# Mutating an antibody Fv against a fungal CFEM domain-containing protein

The target was a CFEM domain-containing protein from Sordariomycetes, possibly a single domain of it: MQFKTVLVALVAAVASAQDISKIPICAISCFLNNTSGTGCSSVFDFKCLCGNAPYFGRVQACATTACSAADQAKTLAWAKGTCSSVGVPLPE

The starting binder was an antibody Fv: VH: QVQLQQSGPRLVRPSQTLSLTCAISGDSVSSTSLSWSWIRQSPSRGLEWLGRTYYASEWENDYAVSVKSRITVNPDTSRNQFTLQLNSVTPEDTALYYCARNKDEGGSLGFALFYWGQGTLVTVSS VL: QSALTQPASVSGSPGQSITISCTGTSSVAKYLLLLSWYQQHPDKAPKVLLYEVSERPSGVSSRFSGSKSGNTASLTISGLQAEDQADYHCSSANIDGDFVFGGGTKLTVL

Predicted starting complex, target first:
């Protein structure tokens, strides 16, 4: 059961996690340019990045400055969905 | 097989509206994973992205700053196509116009334009 | 005025390696990890050669490679062949949310 549940979640997550083009451009640069010190091999490795609370703290601070409140909400929803789907959910 | 087939008039008079259609086969215009763009190319300006439409929980549009006041890109789900309307054209809008889709069959981030229409040369002249 | 600057032309002989540069202004610098390269033969639509700086789509020869240093992305073509004679465009996003293209580079194979 655990393996089947994990595989289903990964399939759903892969489609959702890879569509960064549908979040606001103001937030995209925040994700791309705040990976320093994470130890992750790629700026797109969300399984690694989602486990790095300092990274998401920097992304949130970046988005607060660069994005409208509506765009921040879209970005947070995308990040929560993506991290949940790779099995490393963000804290509430 | 994804194919993008363009149609529309090749001659438009100054001050009129340029209208082009891109018919899609092999995909749905409402696919939540894709976006649909218009690009033009001229000797003086090179390649210029004009705008896109895409579906995410609702229909969204992004337009290039240079044309934002004159452009509309609309999906047509019943015909599985999307259109370009560029208002108040001048001879500087003379260009080869392309429609395009992002993403390949792989895991690209969706900014690269992998599928292009055949191109439509539009001349704006009196 | 292009936010991505490319040389107007580059030339090389068959078998050589050549490099085409694409330099972004401050409006594009934060988005250079999204940069793509397109090849365009006469009377044809552009075709993606590389995306995300260095990723190669299926069916694109390993002779094409990409890299980035600072605000400059580079396309390298090794083992230059006659069919590589074409226009090459780089593309990325800018701070306004626009997709932007470089001015293009005409590659001549001598």
């Amino acid at each position: 059961m655990q393996f089947k549940t994990v595989l289903v979640a990964l399939v759903a997550a892969v489609a959702s996690a890879q569509d960064i083009s549908k979040i606001p451009i103001c937030a995209i640069s925040c994700f791309l340019n705040n990976t320093s010190g994470t130890g992750c091999s790629s700026v797109f490795d969300f399984k690694c990045l989602c486990g790095n609370a300092p990274y998401f703290g920097r992304v949130q601070a970046c988005a607060t400055t660069a994005c409208s409140a509506a765009d921040q909400a879209k970005t947070l929803a995308w990040a929560k969905g993506t991290c949940s789907s790779v099995g490393v959910p963000l804290p509430e | 097989q994804v194919q993008l087939q363009q149609s529309g008039p090749r001659l438009v008079r100054p001050s009129q509206t340029l209208s082009l259609t891109c018919a899609i086969s092999g995909d749905s215009v409402s696919s939540t994973s894709l976006s649909w763009s218009w690009i033009r190319q001229s000797p003086s300006r090179g390649l210029e992205w004009l705008g896109r439409t895409y579906y995410a929980s609702e229909w969204e549009n992004d337009y290039a700053v240079s044309v934002k006041s004159r452009i509309t890109v609309n999906p047509d789900t019943s015909r599985n196509q999307f259109t370009l309307q560029l208002n108040s054209v001048t001879p500087e809008d003379t260009a080869l116009y392309y429609c395009a889709r992002n993403k390949d069959e792989g895991g690209s981030l969706g900014f690269a334009l992998f599928y292009w229409g055949q191109g439509t040369l539009v001349t704006v002249s009196s | 005025q292009s936010a991505l600057t490319q040389p107007a032309s580059v030339s090389g002989s068959p078998g050589q390696s050549i490099t085409i540069s694409c330099t972004g202004t401050s409006s594009v610098a934060k988005y250079l990890l999204l940069l793509s390269w397109y090849q365009q033969h006469p009377d044809k639509a552009p075709k993606v050669l590389l995306y995300e700086v260095s990723e190669r789509p299926s069916g694109v020869s390993s002779r094409f490679s990409g890299s980035k240093s600072g605000n400059t992305a580079s396309l390298t073509i090794s083992g230059l062949q006659a069919e590589d004679q074409a226009d090459y465009h780089c593309s990325s996003a800018n701070i306004d949310g626009d997709f932007v293209f470089g001015g293009g580079t005409k590659l001549t194979v001598l």

The modelled site included helical target residues, among them Ile20, Ser21, Lys22, Ile25, Ile28 and Leu32, and loop residues such as Asp19, Val43 and Phe44. Antibody residues are labelled VH or VL, and numbering is sequential along each chain. All structures and effects on binding were computed rather than measured.

## VL leucine 34 to alanine

Changing VL leucine 34 to alanine ranked worse than the start, which remained the working design. This CDR-L1 leucine had rested against target Leu32, and the variant could not be placed reliably on the target. Alanine was probably too short to maintain that hydrophobic contact.

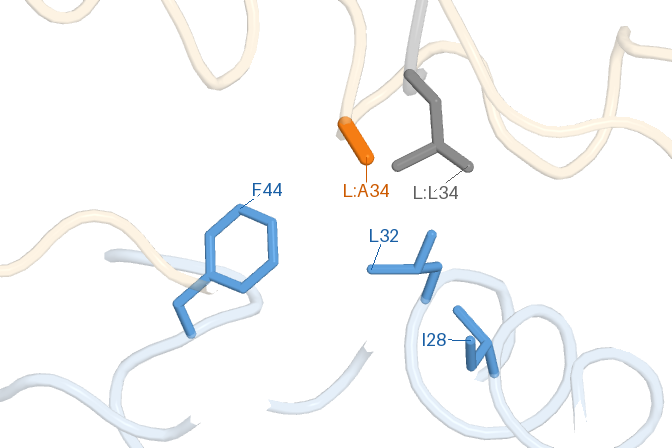
VL leucine 34 (gray) to alanine (orange), with target Ile28, Leu32 and Phe44 in blue. Only one of the repeated predictions is pictured each time, with dashes for its possible hydrogen bonds; the text goes by what most predictions agree on, which may be fewer bonds.

## VH phenylalanine 111 to methionine

Mutating VH phenylalanine 111 to methionine was predicted to be damaging. The CDR-H3 ring had lain against target Ser21 and Ile28, whereas the variant's binding geometry was uncertain. Methionine is also hydrophobic, but its flexible chain may have been a poor substitute for a flat, rigid surface.

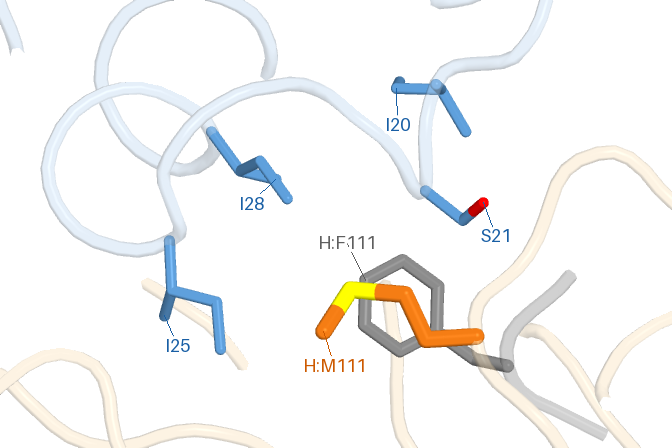
VH phenylalanine 111 to methionine, with target Ile20, Ser21, Ile25 and Ile28.

## VH phenylalanine 111 to leucine

The mutation of VH phenylalanine 111 to leucine ranked far worse than the working design. Again no dependable complex emerged. Taken together, the two replacements suggested that the surface around target Ser21 and Ile28 favored the size and shape of the ring over hydrophobicity alone.

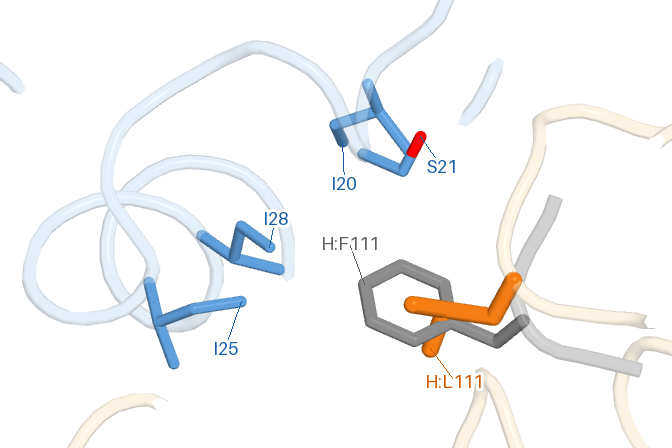
VH phenylalanine 111 to leucine, with target Ile20, Ser21, Ile25 and Ile28.

## VH serine 33 to methionine and tyrosine 54 to isoleucine

Combining VH serine 33 to methionine with VH tyrosine 54 to isoleucine was predicted to be severely damaging. The CDR-H1 serine had only grazed target Asp19 and Lys22, while the CDR-H2 tyrosine had leaned on that lysine. The new contacts could not be assigned with confidence. Either crowding by methionine or loss of the ring beside the lysine could have been responsible.

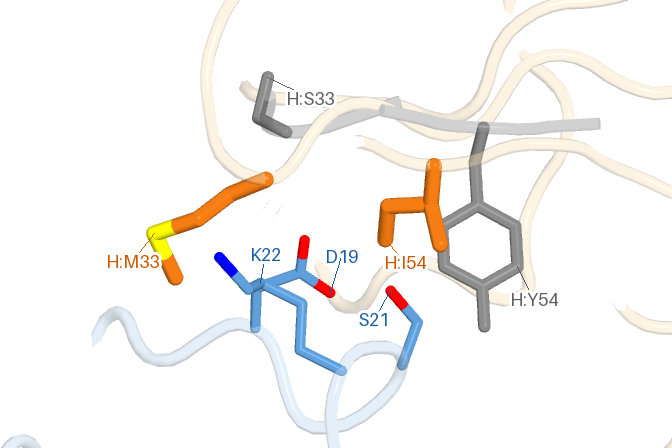
VH serine 33 to methionine and tyrosine 54 to isoleucine, with target Asp19, Ser21 and Lys22.

## VH leucine 109 to lysine and VL leucine 34 to tyrosine

The variant carrying VH leucine 109 to lysine and VL leucine 34 to tyrosine ranked far worse. VH Leu109, in CDR-H3, had contacted target Ile20 and Phe44, and VL Leu34 had met target Leu32. With no trustworthy arrangement to inspect, the plausible causes were a charge among nonpolar groups and a ring too bulky for its space.

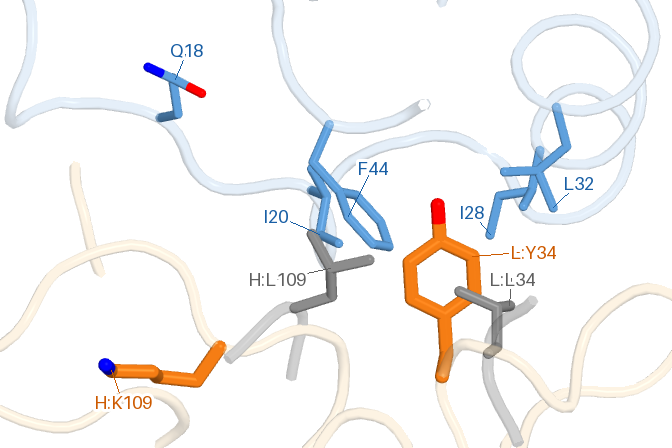
VL leucine 34 to tyrosine and VH leucine 109 to lysine, with target Gln18, Ile20, Ile28, Leu32 and Phe44.

## VH threonine 32 to lysine and serine 33 to arginine

Together, VH threonine 32 to lysine and VH serine 33 to arginine were predicted to be highly damaging. The CDR-H1 threonine had formed a backbone hydrogen bond with target Lys22, which the serine also brushed. The variant's placement was unresolved, but adding positive charges near a lysine may have caused repulsion.

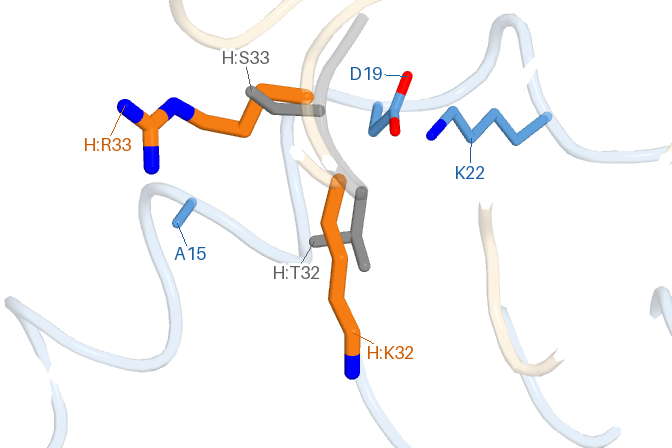
VH threonine 32 to lysine and serine 33 to arginine, overlaid on the earlier design's pose, with target Ala15, Asp19 and Lys22.

## VH glycine 107 to histidine and VL isoleucine 95 to aspartate

Pairing VH glycine 107 to histidine with VL isoleucine 95 to aspartate ranked better, and this variant became the working design. VH position 107, in CDR-H3, made no persistent target contact in either form. VL position 95, in CDR-L3, only skimmed target Ile25 before and after. The contacts did not explain the gain, and neither mutation could be credited alone.

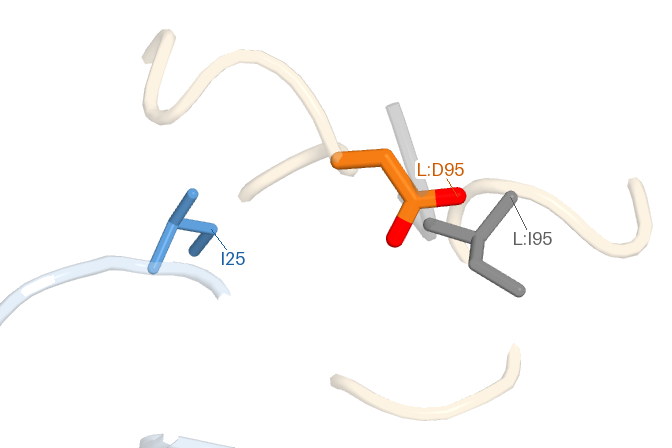
VL isoleucine 95 to aspartate, with target Ile25.

## VH histidine 107 to glycine and VL alanine 93 to valine

Returning VH histidine 107 to glycine while changing VL alanine 93 to valine was predicted to be advantageous. The CDR-L3 alanine had made no lasting contact, but valine reached target Ile25. Elsewhere, VH Gly110 gained a backbone hydrogen bond to target Ser21. The larger nonpolar side chain plausibly filled a gap, although its effect was not separated from the reversion. The working design now differed from the start by VL Val93 and VL Asp95.

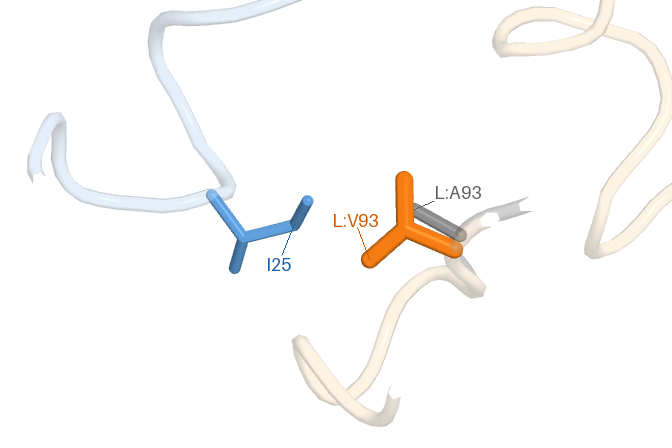
VL alanine 93 to valine, with target Ile25.

## VL tyrosine 31 to leucine and glycine 97 to phenylalanine

With VL tyrosine 31 to leucine and VL glycine 97 to phenylalanine, the design ranked far worse. The CDR-L1 tyrosine had covered target Ile25 and Ile28, and the CDR-L3 glycine had lain just within reach of that same Ile25. No convincing complex was obtained. The pair may have removed a well-fitted ring while adding one where there was little room.

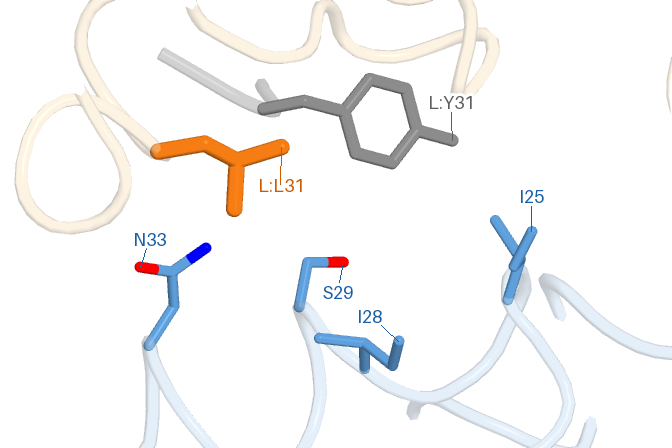
VL tyrosine 31 to leucine, with target Ile25, Ile28, Ser29 and Asn33.

## VH asparagine 102 to arginine and VL glutamate 52 to tyrosine

VH asparagine 102 to arginine and VL glutamate 52 to tyrosine were predicted to be tolerated together, ranking about level with the working design. In CDR-H3, arginine replaced a hydrogen bond to target Asp19 with packing and a salt bridge. In CDR-L2, tyrosine kept the contact with target Phe44 and added Ile20. However, VH Leu109 lost its packing against both residues and its backbone hydrogen bond with target Ile20. Gains and losses apparently cancelled, and neither mutation was kept.

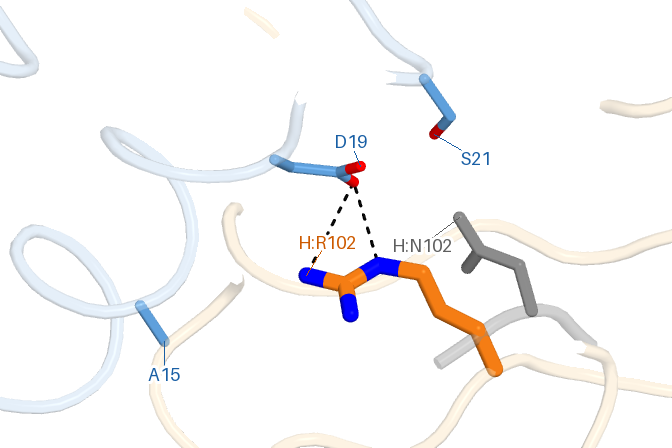
VH asparagine 102 to arginine, with target Ala15, Asp19 and Ser21.

## VH arginine 52 to tyrosine

Changing VH arginine 52 to tyrosine was predicted to be severely damaging. The CDR-H2 arginine had pressed against target Ser21 and hydrogen-bonded to both its backbone and its side chain. The variant lacked a reliable binding mode, probably because one hydroxyl on a rigid ring could not reproduce the reach and multiple donors of arginine.

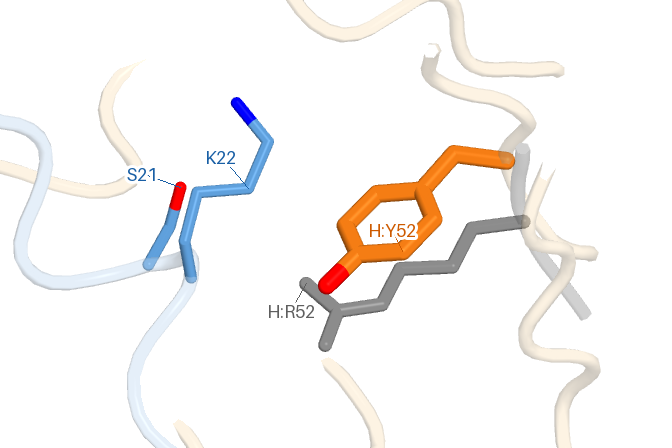
VH arginine 52 to tyrosine, with target Ser21 and Lys22.

## VH threonine 32 to serine and glycine 110 to tyrosine

The combination of VH threonine 32 to serine and VH glycine 110 to tyrosine ranked worse. Serine preserved the backbone hydrogen bond to target Lys22, but tyrosine lost the glycine's bond to target Ser21 and found no stable replacement. Neighboring VH Leu109 also let go of target Ile20 and Phe44, although VL Lys30 gained a backbone hydrogen bond to target Asn33. Distortion of CDR-H3 by tyrosine seemed the likelier cause, since glycine permits backbone shapes that other residues resist.

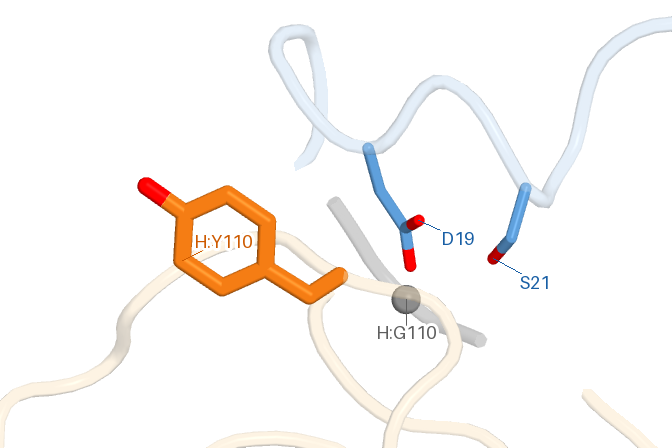
VH glycine 110 to tyrosine, with target Asp19 and Ser21.

## VH alanine 56 to aspartate

Mutating VH alanine 56 to aspartate ranked better, and the change entered the working design. Neither residue at this CDR-H2 position touched the target consistently, yet contacts shifted elsewhere. VL Leu34 gained target Ile20, while VH Leu109 traded its packing and backbone bond with that isoleucine for contact with target Asp19. VH Leu34 lost its backbone hydrogen bond to target Lys22. These mixed, indirect changes offered no clear explanation for the improvement.

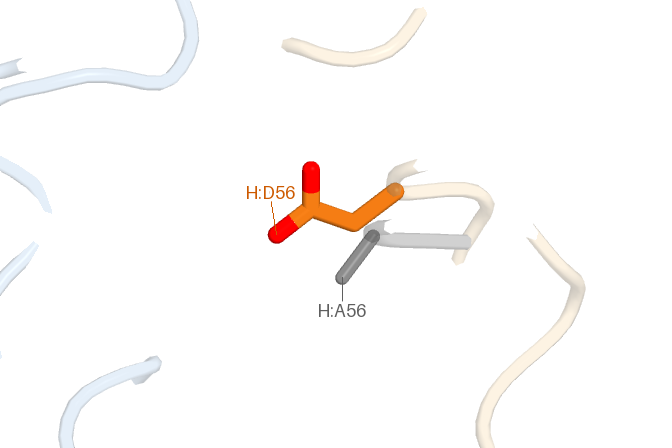
VH alanine 56 to aspartate, with no target residue near enough to be drawn.

## VH threonine 32 to serine and VL leucine 33 to glutamate

Introducing VH threonine 32 to serine with VL leucine 33 to glutamate was predicted to be tolerated, with essentially no change in rank. Serine again retained the backbone bond to target Lys22. The CDR-L1 leucine had contacted target Val43, and glutamate touched Leu32 and Phe44 as well. Its methylene groups may have supplied packing while its charge offered no benefit on this nonpolar patch. The working design was left unchanged.

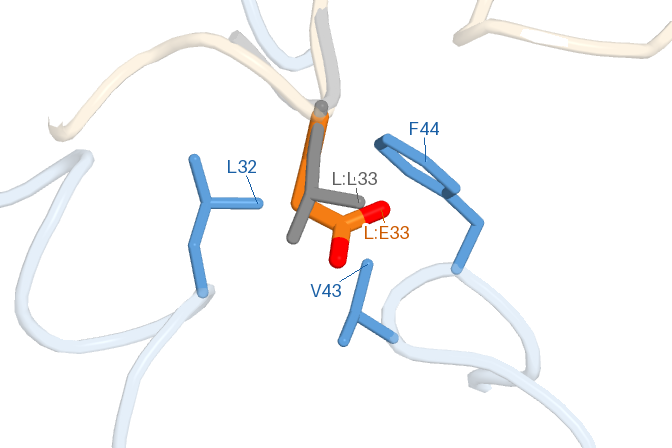
VL leucine 33 to glutamate, with target Leu32, Val43 and Phe44.

## VH serine 35 to glutamate

The mutation of VH serine 35 to glutamate ranked far worse. The CDR-H1 serine had scarcely reached target Lys22, whereas glutamate formed a salt bridge with it and a hydrogen bond to target Ser21. At the same time, VH Arg52 lost its hydrogen bonds to target Ser21, and VL Leu34 lost contact with target Ile20. The new interactions appeared to have displaced more valuable ones.

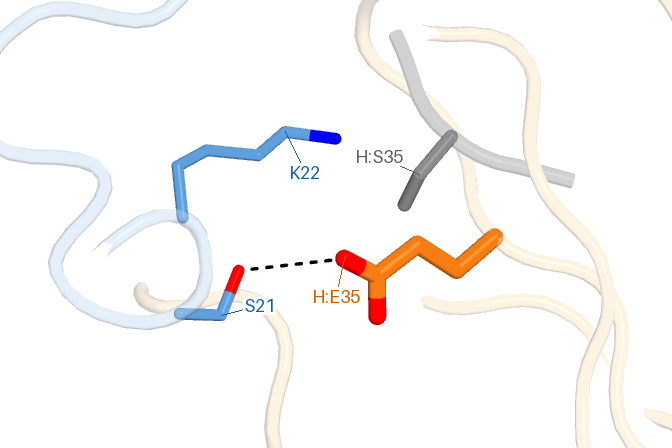
VH serine 35 to glutamate, with target Ser21 and Lys22.

## The resulting design and its interface

The best design carried VH alanine 56 to aspartate, VL alanine 93 to valine and VL isoleucine 95 to aspartate. It ranked far better than the start, and its interface was predicted with confidence.

Its sequence was: VH: QVQLQQSGPRLVRPSQTLSLTCAISGDSVSSTSLSWSWIRQSPSRGLEWLGRTYYDSEWENDYAVSVKSRITVNPDTSRNQFTLQLNSVTPEDTALYYCARNKDEGGSLGFALFYWGQGTLVTVSS VL: QSALTQPASVSGSPGQSITISCTGTSSVAKYLLLLSWYQQHPDKAPKVLLYEVSERPSGVSSRFSGSKSGNTASLTISGLQAEDQADYHCSSVNDDGDFVFGGGTKLTVL

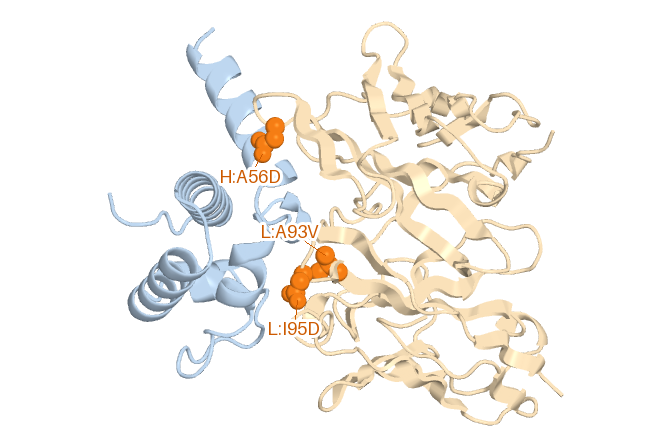
The whole final complex, with the target in pale blue, the binder in pale orange and the side chains that differ from the start as orange spheres.

The predictions favored closely fitted nonpolar side chains on the target's hydrophobic surface. These were aromatic rings at VH 111 and VL 31 around target Ile28, and leucine at VL 34 against target Ile20, Leu32 and Phe44. Valine at VL 93 suited target Ile25, although VL 93 and VL 31 were changed only alongside other positions.

Around target Asp19, Ser21 and Lys22, the predictions favored arginine at VH 52 with its hydrogen bonds intact, and a small residue at VH 35. Paired mutations gave more tentative support to keeping VH Tyr54, Leu109 and Gly110. Aspartates at VH 56 and VL 95 accompanied better ranks despite little or no direct contact.

The changes to avoid, on this computed evidence, were replacing the contacting rings with nonaromatic chains, adding bulk or positive charge near target Lys22, and gaining a salt bridge at the expense of established hydrogen bonds.